The starting design is a nanobody modelled against a Mut7-C RNase domain-containing protein from Thermoprotei. None of the binders here has been made or assayed, so structures and binding effects alike are predictions. Residues are numbered sequentially along each chain, not by an antibody scheme.

Target: MYEFVVDAMLGDLAKWLRILGRSTFYKATVEDEDVVKIAASCRAVLVTRDRALYERARRMGVEAVYLGRVRLAEALKLLSKRYAIRLEVDLSDSRCPLCNGKLRFASRVEVKDRVPQRVLYSYTTFLVCETCGHVYWPGRHLRNMRAFLRELRNSS

Starting design: QVQLQESGGGLVQPGGSLRLSCAASGDFKSIFSMGWYRQAPGHQRELVAVKFGEAVEFYTESVKGRFTISRDNARKMVYLQMNSLKPEDTAVYYCNAEDATSGLFSGSSKTYWGQGTQVTVSS

A model of the two together, with the target as the first chain:
Amino acid sequence: MYEFVVDAMLGDLAKWLRILGRSTFYKATVEDEDVVKIAASCRAVLVTRDRALYERARRMGVEAVYLGRVRLAEALKLLSKRYAIRLEVDLSDSRCPLCNGKLRFASRVEVKDRVPQRVLYSYTTFLVCETCGHVYWPGRHLRNMRAFLRELRNSS
Amino acid sequence: QVQLQESGGGLVQPGGSLRLSCAASGDFKSIFSMGWYRQAPGHQRELVAVKFGEAVEFYTESVKGRFTISRDNARKMVYLQMNSLKPEDTAVYYCNAEDATSGLFSGSSKTYWGQGTQVTVSS
Repeated sequence: MYEFVVDAMLGDLAKWLRILGRSTFYKATVEDEDVVKIAASCRAVLVTRDRALYERARRMGVEAVYLGRVRLAEALKLLSKRYAIRLEVDLSDSRCPLCNGKLRFASRVEVKDRVPQRVLYSYTTFLVCETCGHVYWPGRHLRNMRAFLRELRNSS
Repeated sequence: QVQLQESGGGLVQPGGSLRLSCAASGDFKSIFSMGWYRQAPGHQRELVAVKFGEAVEFYTESVKGRFTISRDNARKMVYLQMNSLKPEDTAVYYCNAEDATSGLFSGSSKTYWGQGTQVTVSS
């Protein structure tokens, strides 16, 4: 079910992995003991900055990645190389950054009561999470994300 | 701003059942996640179950098949039906909710906790 499980310190990484289409478990409120159990149960890759958690995962036979103090950009490049993650946002194959549900396109009519009126008139394309129902739209943030990924692809 | 109020805790014999309820009220935008955690004396708080919107439920392994989470979005309620209760289920149970704060891909949200309700399973 999950490809990745990330610890509480890696919320931004989890959101990126989801947006890049990779099924990822993350909740800020989940303690390390539960993080490791979930990774073992799902046979997911545990990603952590905590050496003790990394070593516990290894002792349990859970594949794990220790990031130490590696910054987000470097973490994404490392995971992209190791797990063949495309550093590009494909909205048809993206996941909800909040809950990991699959996203689908939705019409303005479907979402009219769930978005601000200014947004409703400014955009014609919307995405809805099939799991939690949250509504997204392509705006400045998506453009910034794509620019960031482009820089990652061109660097190294 | 957002308040969560749990109810339904109590004392029960092993094998018994309880149903916990949690009501969300206040100034929220889009609650996308509601769930239950528990904390026994001398232990860290642990995840029990979470429901995302109306579709997907997640349970920790120790409660699978015995506990059922359900949600009433119209009333902003989440429930935890606890069956086949065991002494190791004894804990304070906390309701948790996450409210989305924008429609951007940032995934911005706020987390809220209830005050907790005691569940005691004793022979």

The binder's CDR3 lies along the target's H134–W137 stretch, with binder F105 against target L91, L127, Y136 and L142. From CDR1 and CDR2, F32, F52 and V56 meet target L98, C99, T131 and C132, while F58 rests on target I38. Framework Y37 and W113 touch target T29, and binder E98 forms a salt bridge with target K27. Each design adds edits to the template, the best design so far.

With V50I, E98P, F105L and G107Y, predicted binding is sharply reduced. No reliable pose emerges, so explanations must be inferred from the old contacts. Proline cannot keep the salt bridge to target K27, leucine shrinks a well-surrounded aromatic side chain, and tyrosine adds bulk where the binder's backbone bonds to target K15.

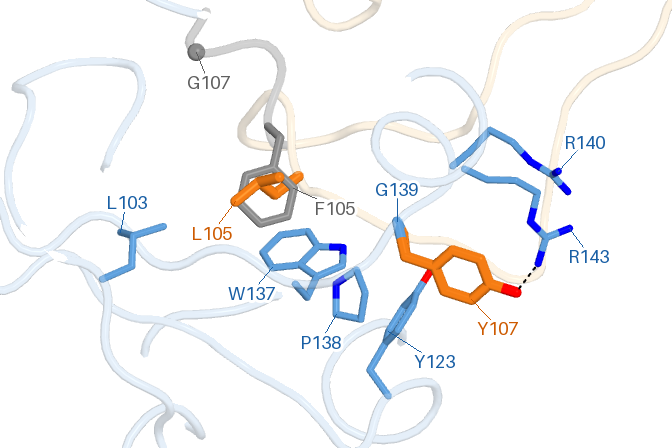
F105L and G107Y near target Y123, W137 and R140, with old side chains gray, new ones orange and target residues blue. In every panel, a dashed line is a polar contact in that particular model; only those that persist from model to model count as bonds in the text.

The combination F52N, A55V, F58E and L104F ranks far lower, and its placement is uncertain. It replaces the rings touching target C99 and I38 with polar groups, which probably suit those nonpolar side chains poorly.

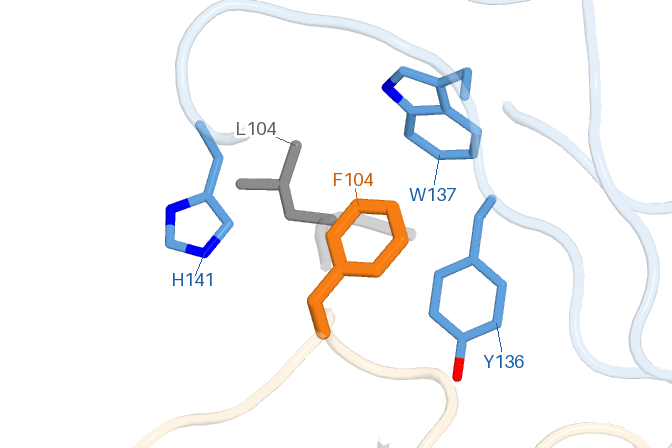
L104F, laid onto the template's pose, beside target Y136, W137 and H141.

F52L, G53I, G103A and S106V are together predicted to be very damaging, leaving no dependable pose. Binder G103 has a backbone hydrogen bond with target W137, and S106 bonds to target K15 and H141. Larger nonpolar residues may disturb that fit, but no single edit can be blamed.

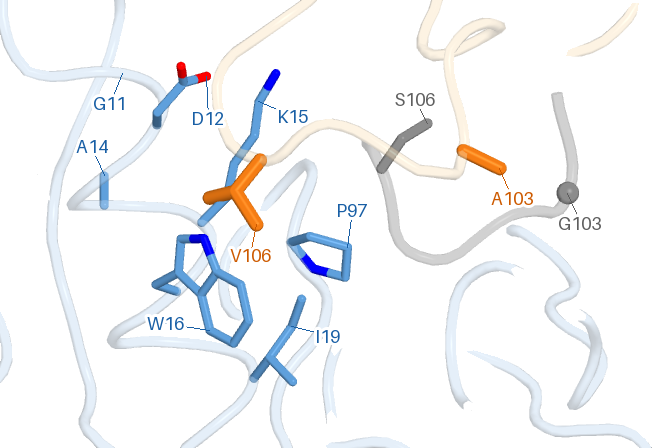
S106V and G103A, laid onto the template's pose, with target K15, W16, I19 and P97.

For F32L, G53K, G103R and L104G, predicted binding is improved. Binder L32 keeps the contacts with target L98 and C132, and K53 only grazes the surface. R103 trades the bond with target W137 for one to the backbone of target R114, while G104 gives up leucine's contact with target H141. Binder T111 gains target T29, although S102, F105 and S106 each lose an interaction. The long, polar arginine may help by reaching a new partner, but the credit belongs to the set, which becomes the template.

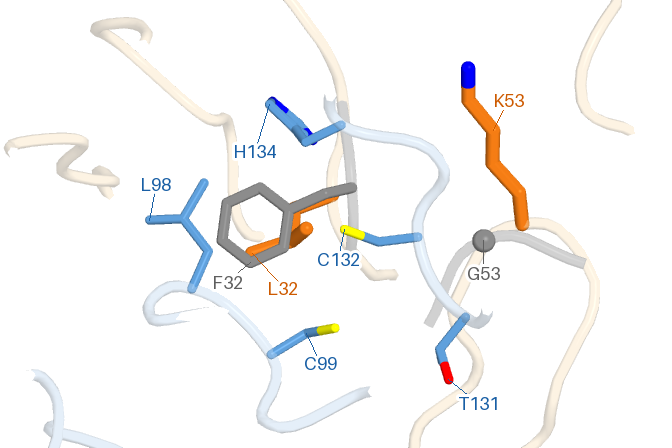
F32L and G53K beside target L98, C99, T131, C132 and H134.

L32Y, F52Y, E57A and G107S are predicted to destabilize the complex severely. Both tyrosines touch more of the target than their predecessors, so added contact alone is no guide. Meanwhile, binder position 57 loses a salt bridge to target K27, and position 107 loses its bond to target K15. These losses, or the cost of burying hydroxyl groups, may outweigh the gains.

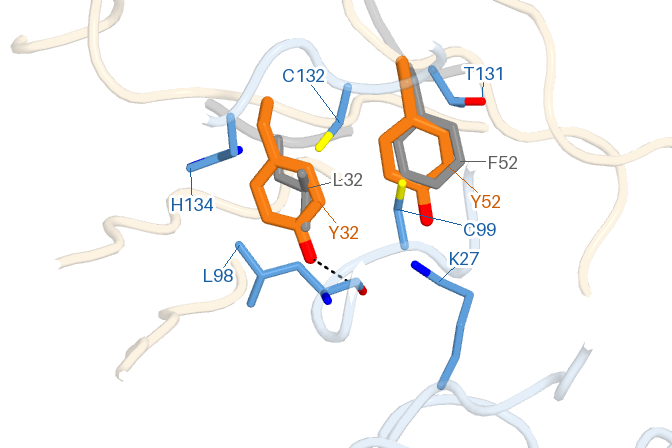
L32Y and F52Y with target K27, L98, C99, C132 and H134.

The predicted effect of S33T, V50N, A55D and S106T is strongly negative, and the binder finds no clear position. V50N changes a side chain lying against target K27, A55D brings charge near target T131, and S106T adds a branch beside target H141. These contacts do not single out a cause.

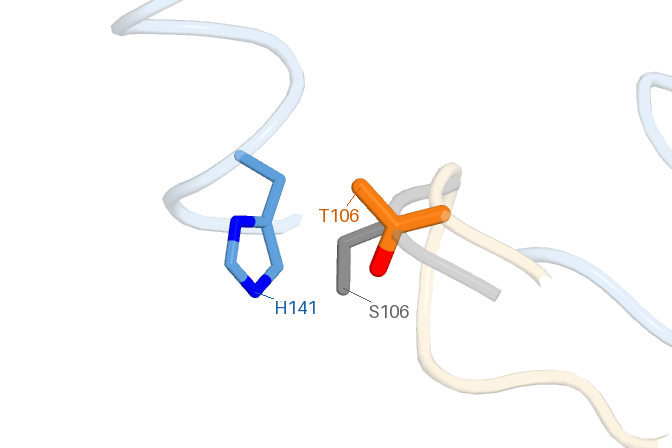
S106T next to target H141.

E54L with G107A is predicted to be advantageous. Where glutamate only brushes target T131, leucine lies across target E130, T131, C132 and G133, and its backbone bonds to that of T131. An uncharged side chain plausibly settles more easily beside the acidic E130. Binder A107 exchanges the bond to target K15 for contact with target H134. Nearby, binder G104 gains a backbone bond with target V135, and F105 reaches target W137. Both edits enter the template.

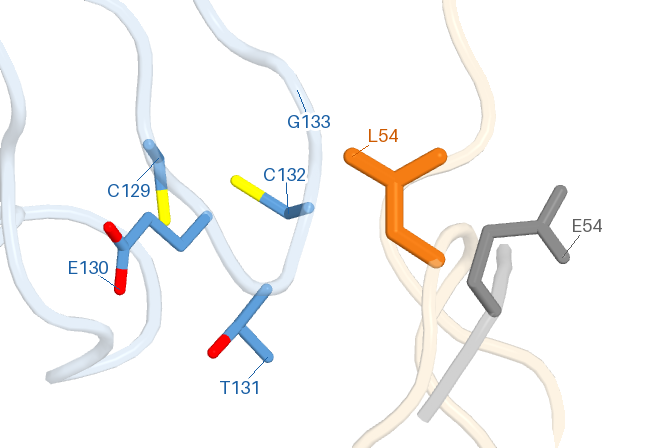
E54L against the target's C129–G133 stretch.

A design with F58L and S106L ranks much lower and has no trustworthy pose. The smaller residue at binder position 58 may cover target I38 less well, or the larger one at 106 may crowd target H141.

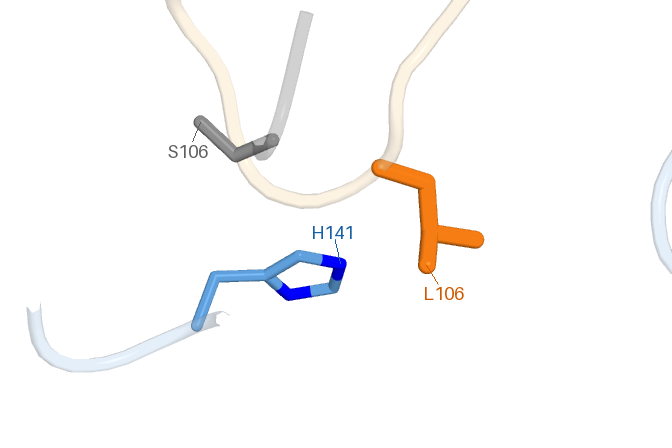
S106L, laid onto the template's pose, next to target H141.

Under V50I, L54D, A100H and G104Y, predicted binding drops steeply. With no settled pose to inspect, two suspects stand out. Aspartate puts negative charge beside target E130, and tyrosine adds a ring where the binder's backbone bonds to target H134 and V135.

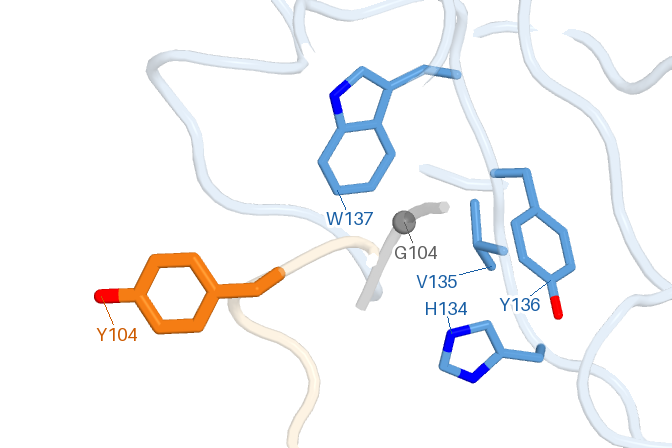
G104Y, laid onto the template's pose, along target H134–W137.

S33F, L54E, S102D and G104D also have a large negative predicted effect, with the binding mode unresolved. Glutamate at binder position 54 is compatible with a pose in earlier templates, so its return is unlikely to be the whole story. The aspartates add charge at both binder positions that bond to target H134.

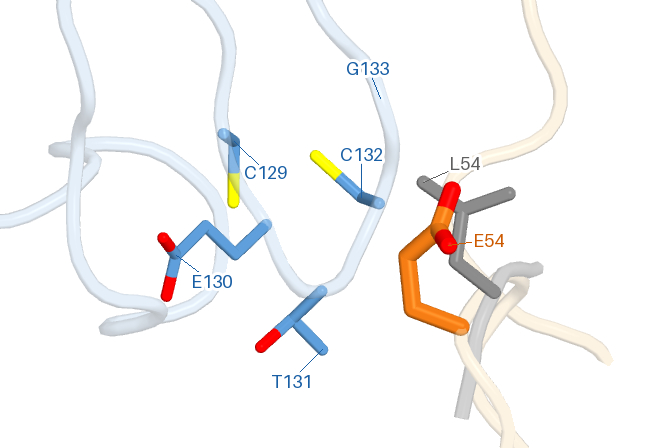
L54E beside target C129, E130, T131, C132 and G133.

Predicted binding is reduced by L32F, F58R, N96S and R103K. Binder K103 keeps the bond to the backbone of target R114, and F32 keeps leucine's contacts while adding target C99. However, R58 loses target I38, and S96 has no steady partner. Framework Y37 and L47 also let go of target T29 and D34. That loosened flank seems the likelier cause, despite new CDR3 contacts with target K15 and I19.

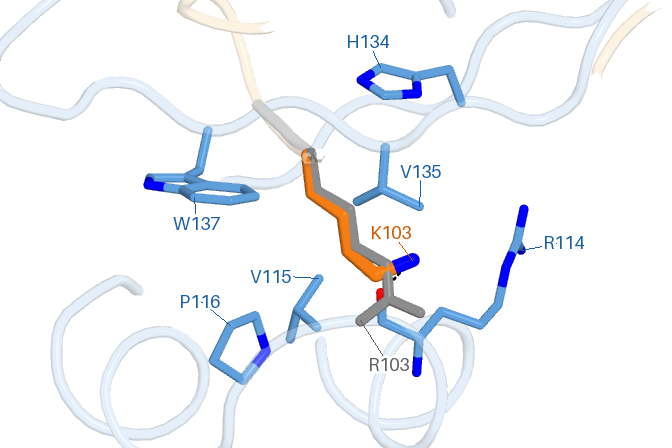
R103K with target R114, V115, P116 and W137.

L32V and S106T leave predicted binding essentially unchanged. The shorter valine hardly reaches target L98 and C132, while threonine stays against target H141. Binder G104 and F105 lose their links to target V135 and W137, but framework R45 gains a salt bridge to target E31 and a bond to target T29, perhaps compensating. Threonine at 106 is therefore acceptable in this setting, and the template stays.

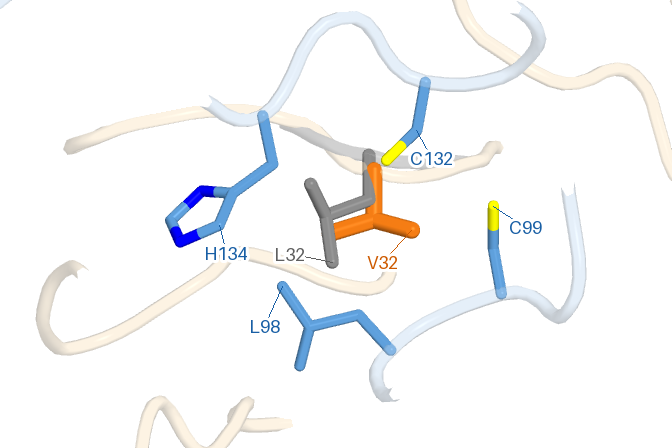
L32V near target L98, C99, C132 and H134.

The pair S102T and G104N is predicted to be tolerated, ranking about level with the template. The binder's bonds to target H134 and V135 disappear, but N104 touches target W137 and bonds to its backbone. A small polar side chain can apparently substitute for them. Neither edit is kept.

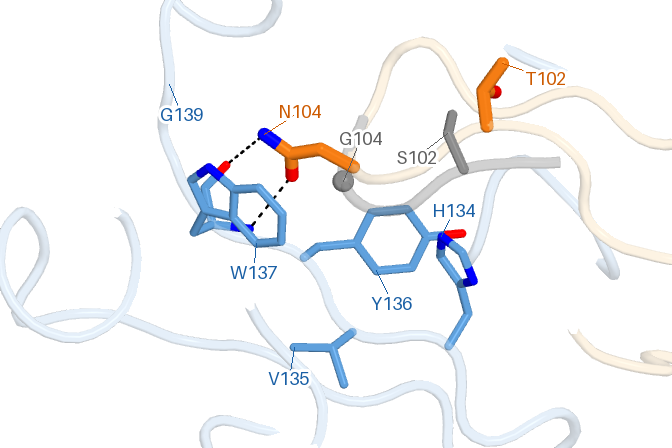
G104N and S102T beside target H134–W137 and G139.

F52L, L54I, V56A and F105Q are predicted to destabilize the complex greatly, and no convincing pose remains. The CDR2 edits reshape the side chains around target T131. Glutamine puts a polar group where phenylalanine sits among target Y136, W137, H141 and L142, probably a poor match for these rings and nonpolar surfaces.

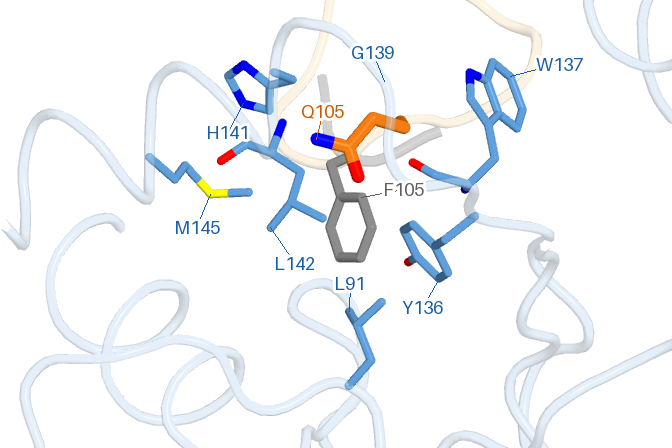
F105Q among target L91, Y136, W137, H141 and L142.

With L54P, N96D, G104F and F105L, the design ranks far lower and cannot be placed reliably. Proline lacks the amide hydrogen that may serve the backbone bond to target T131. In CDR3, the edits add a ring beside target V135 and remove the one facing target Y136 and L142, and either could disrupt the fit.

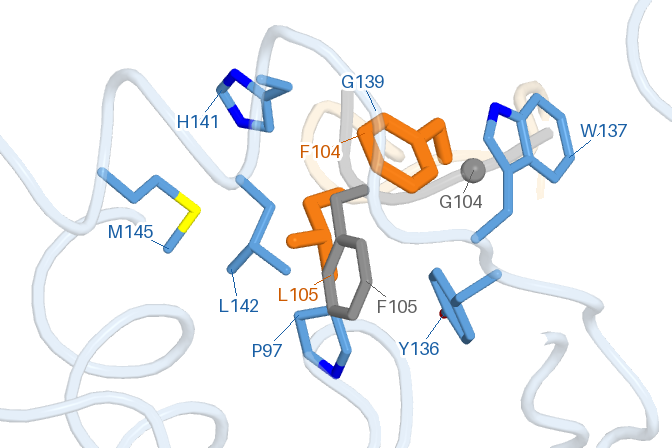
F105L and G104F, laid onto the template's pose, with target Y136, W137, H141 and L142.

The best design overall carries F32L, G53K, E54L, G103R, L104G and G107A. It ranks far higher than the start, and its interface is predicted with confidence.

Final design: QVQLQESGGGLVQPGGSLRLSCAASGDFKSILSMGWYRQAPGHQRELVAVKFKLAVEFYTESVKGRFTISRDNARKMVYLQMNSLKPEDTAVYYCNAEDATSRGFSASSKTYWGQGTQVTVSS

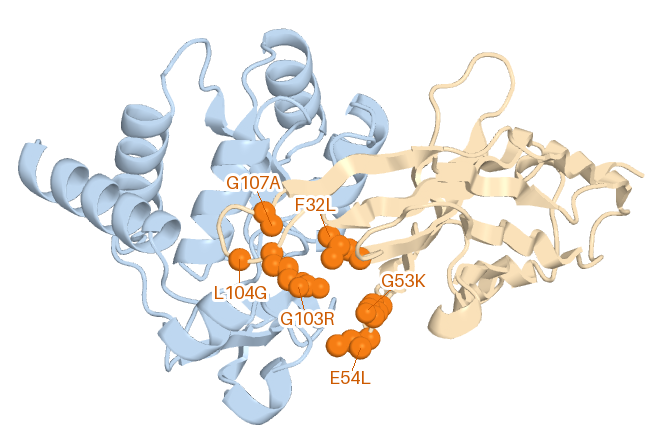
The final complex, with the target pale blue, the binder pale orange and the changed side chains as orange spheres.

For this target, the predictions favor nonpolar side chains around its C99 and E130–G133 surface: leucine at binder positions 32 and 54, phenylalanine at 52 and valine at 56. Along target H134–L142, they favor a long basic residue at binder 103 reaching target R114, glycine or asparagine at 104, phenylalanine at 105, serine or threonine at 106, and alanine at 107. On the other flank, they favor keeping binder F58 on target I38, E98 paired with target K27, and the framework contacts with target T29 and D34.

The changes to avoid are removing the rings at binder 52, 58 or 105, placing an acid or proline at 54, and putting an aromatic or acidic residue at 104. Each appears only in lower-ranking designs and alongside other edits, so these cautions remain inferences.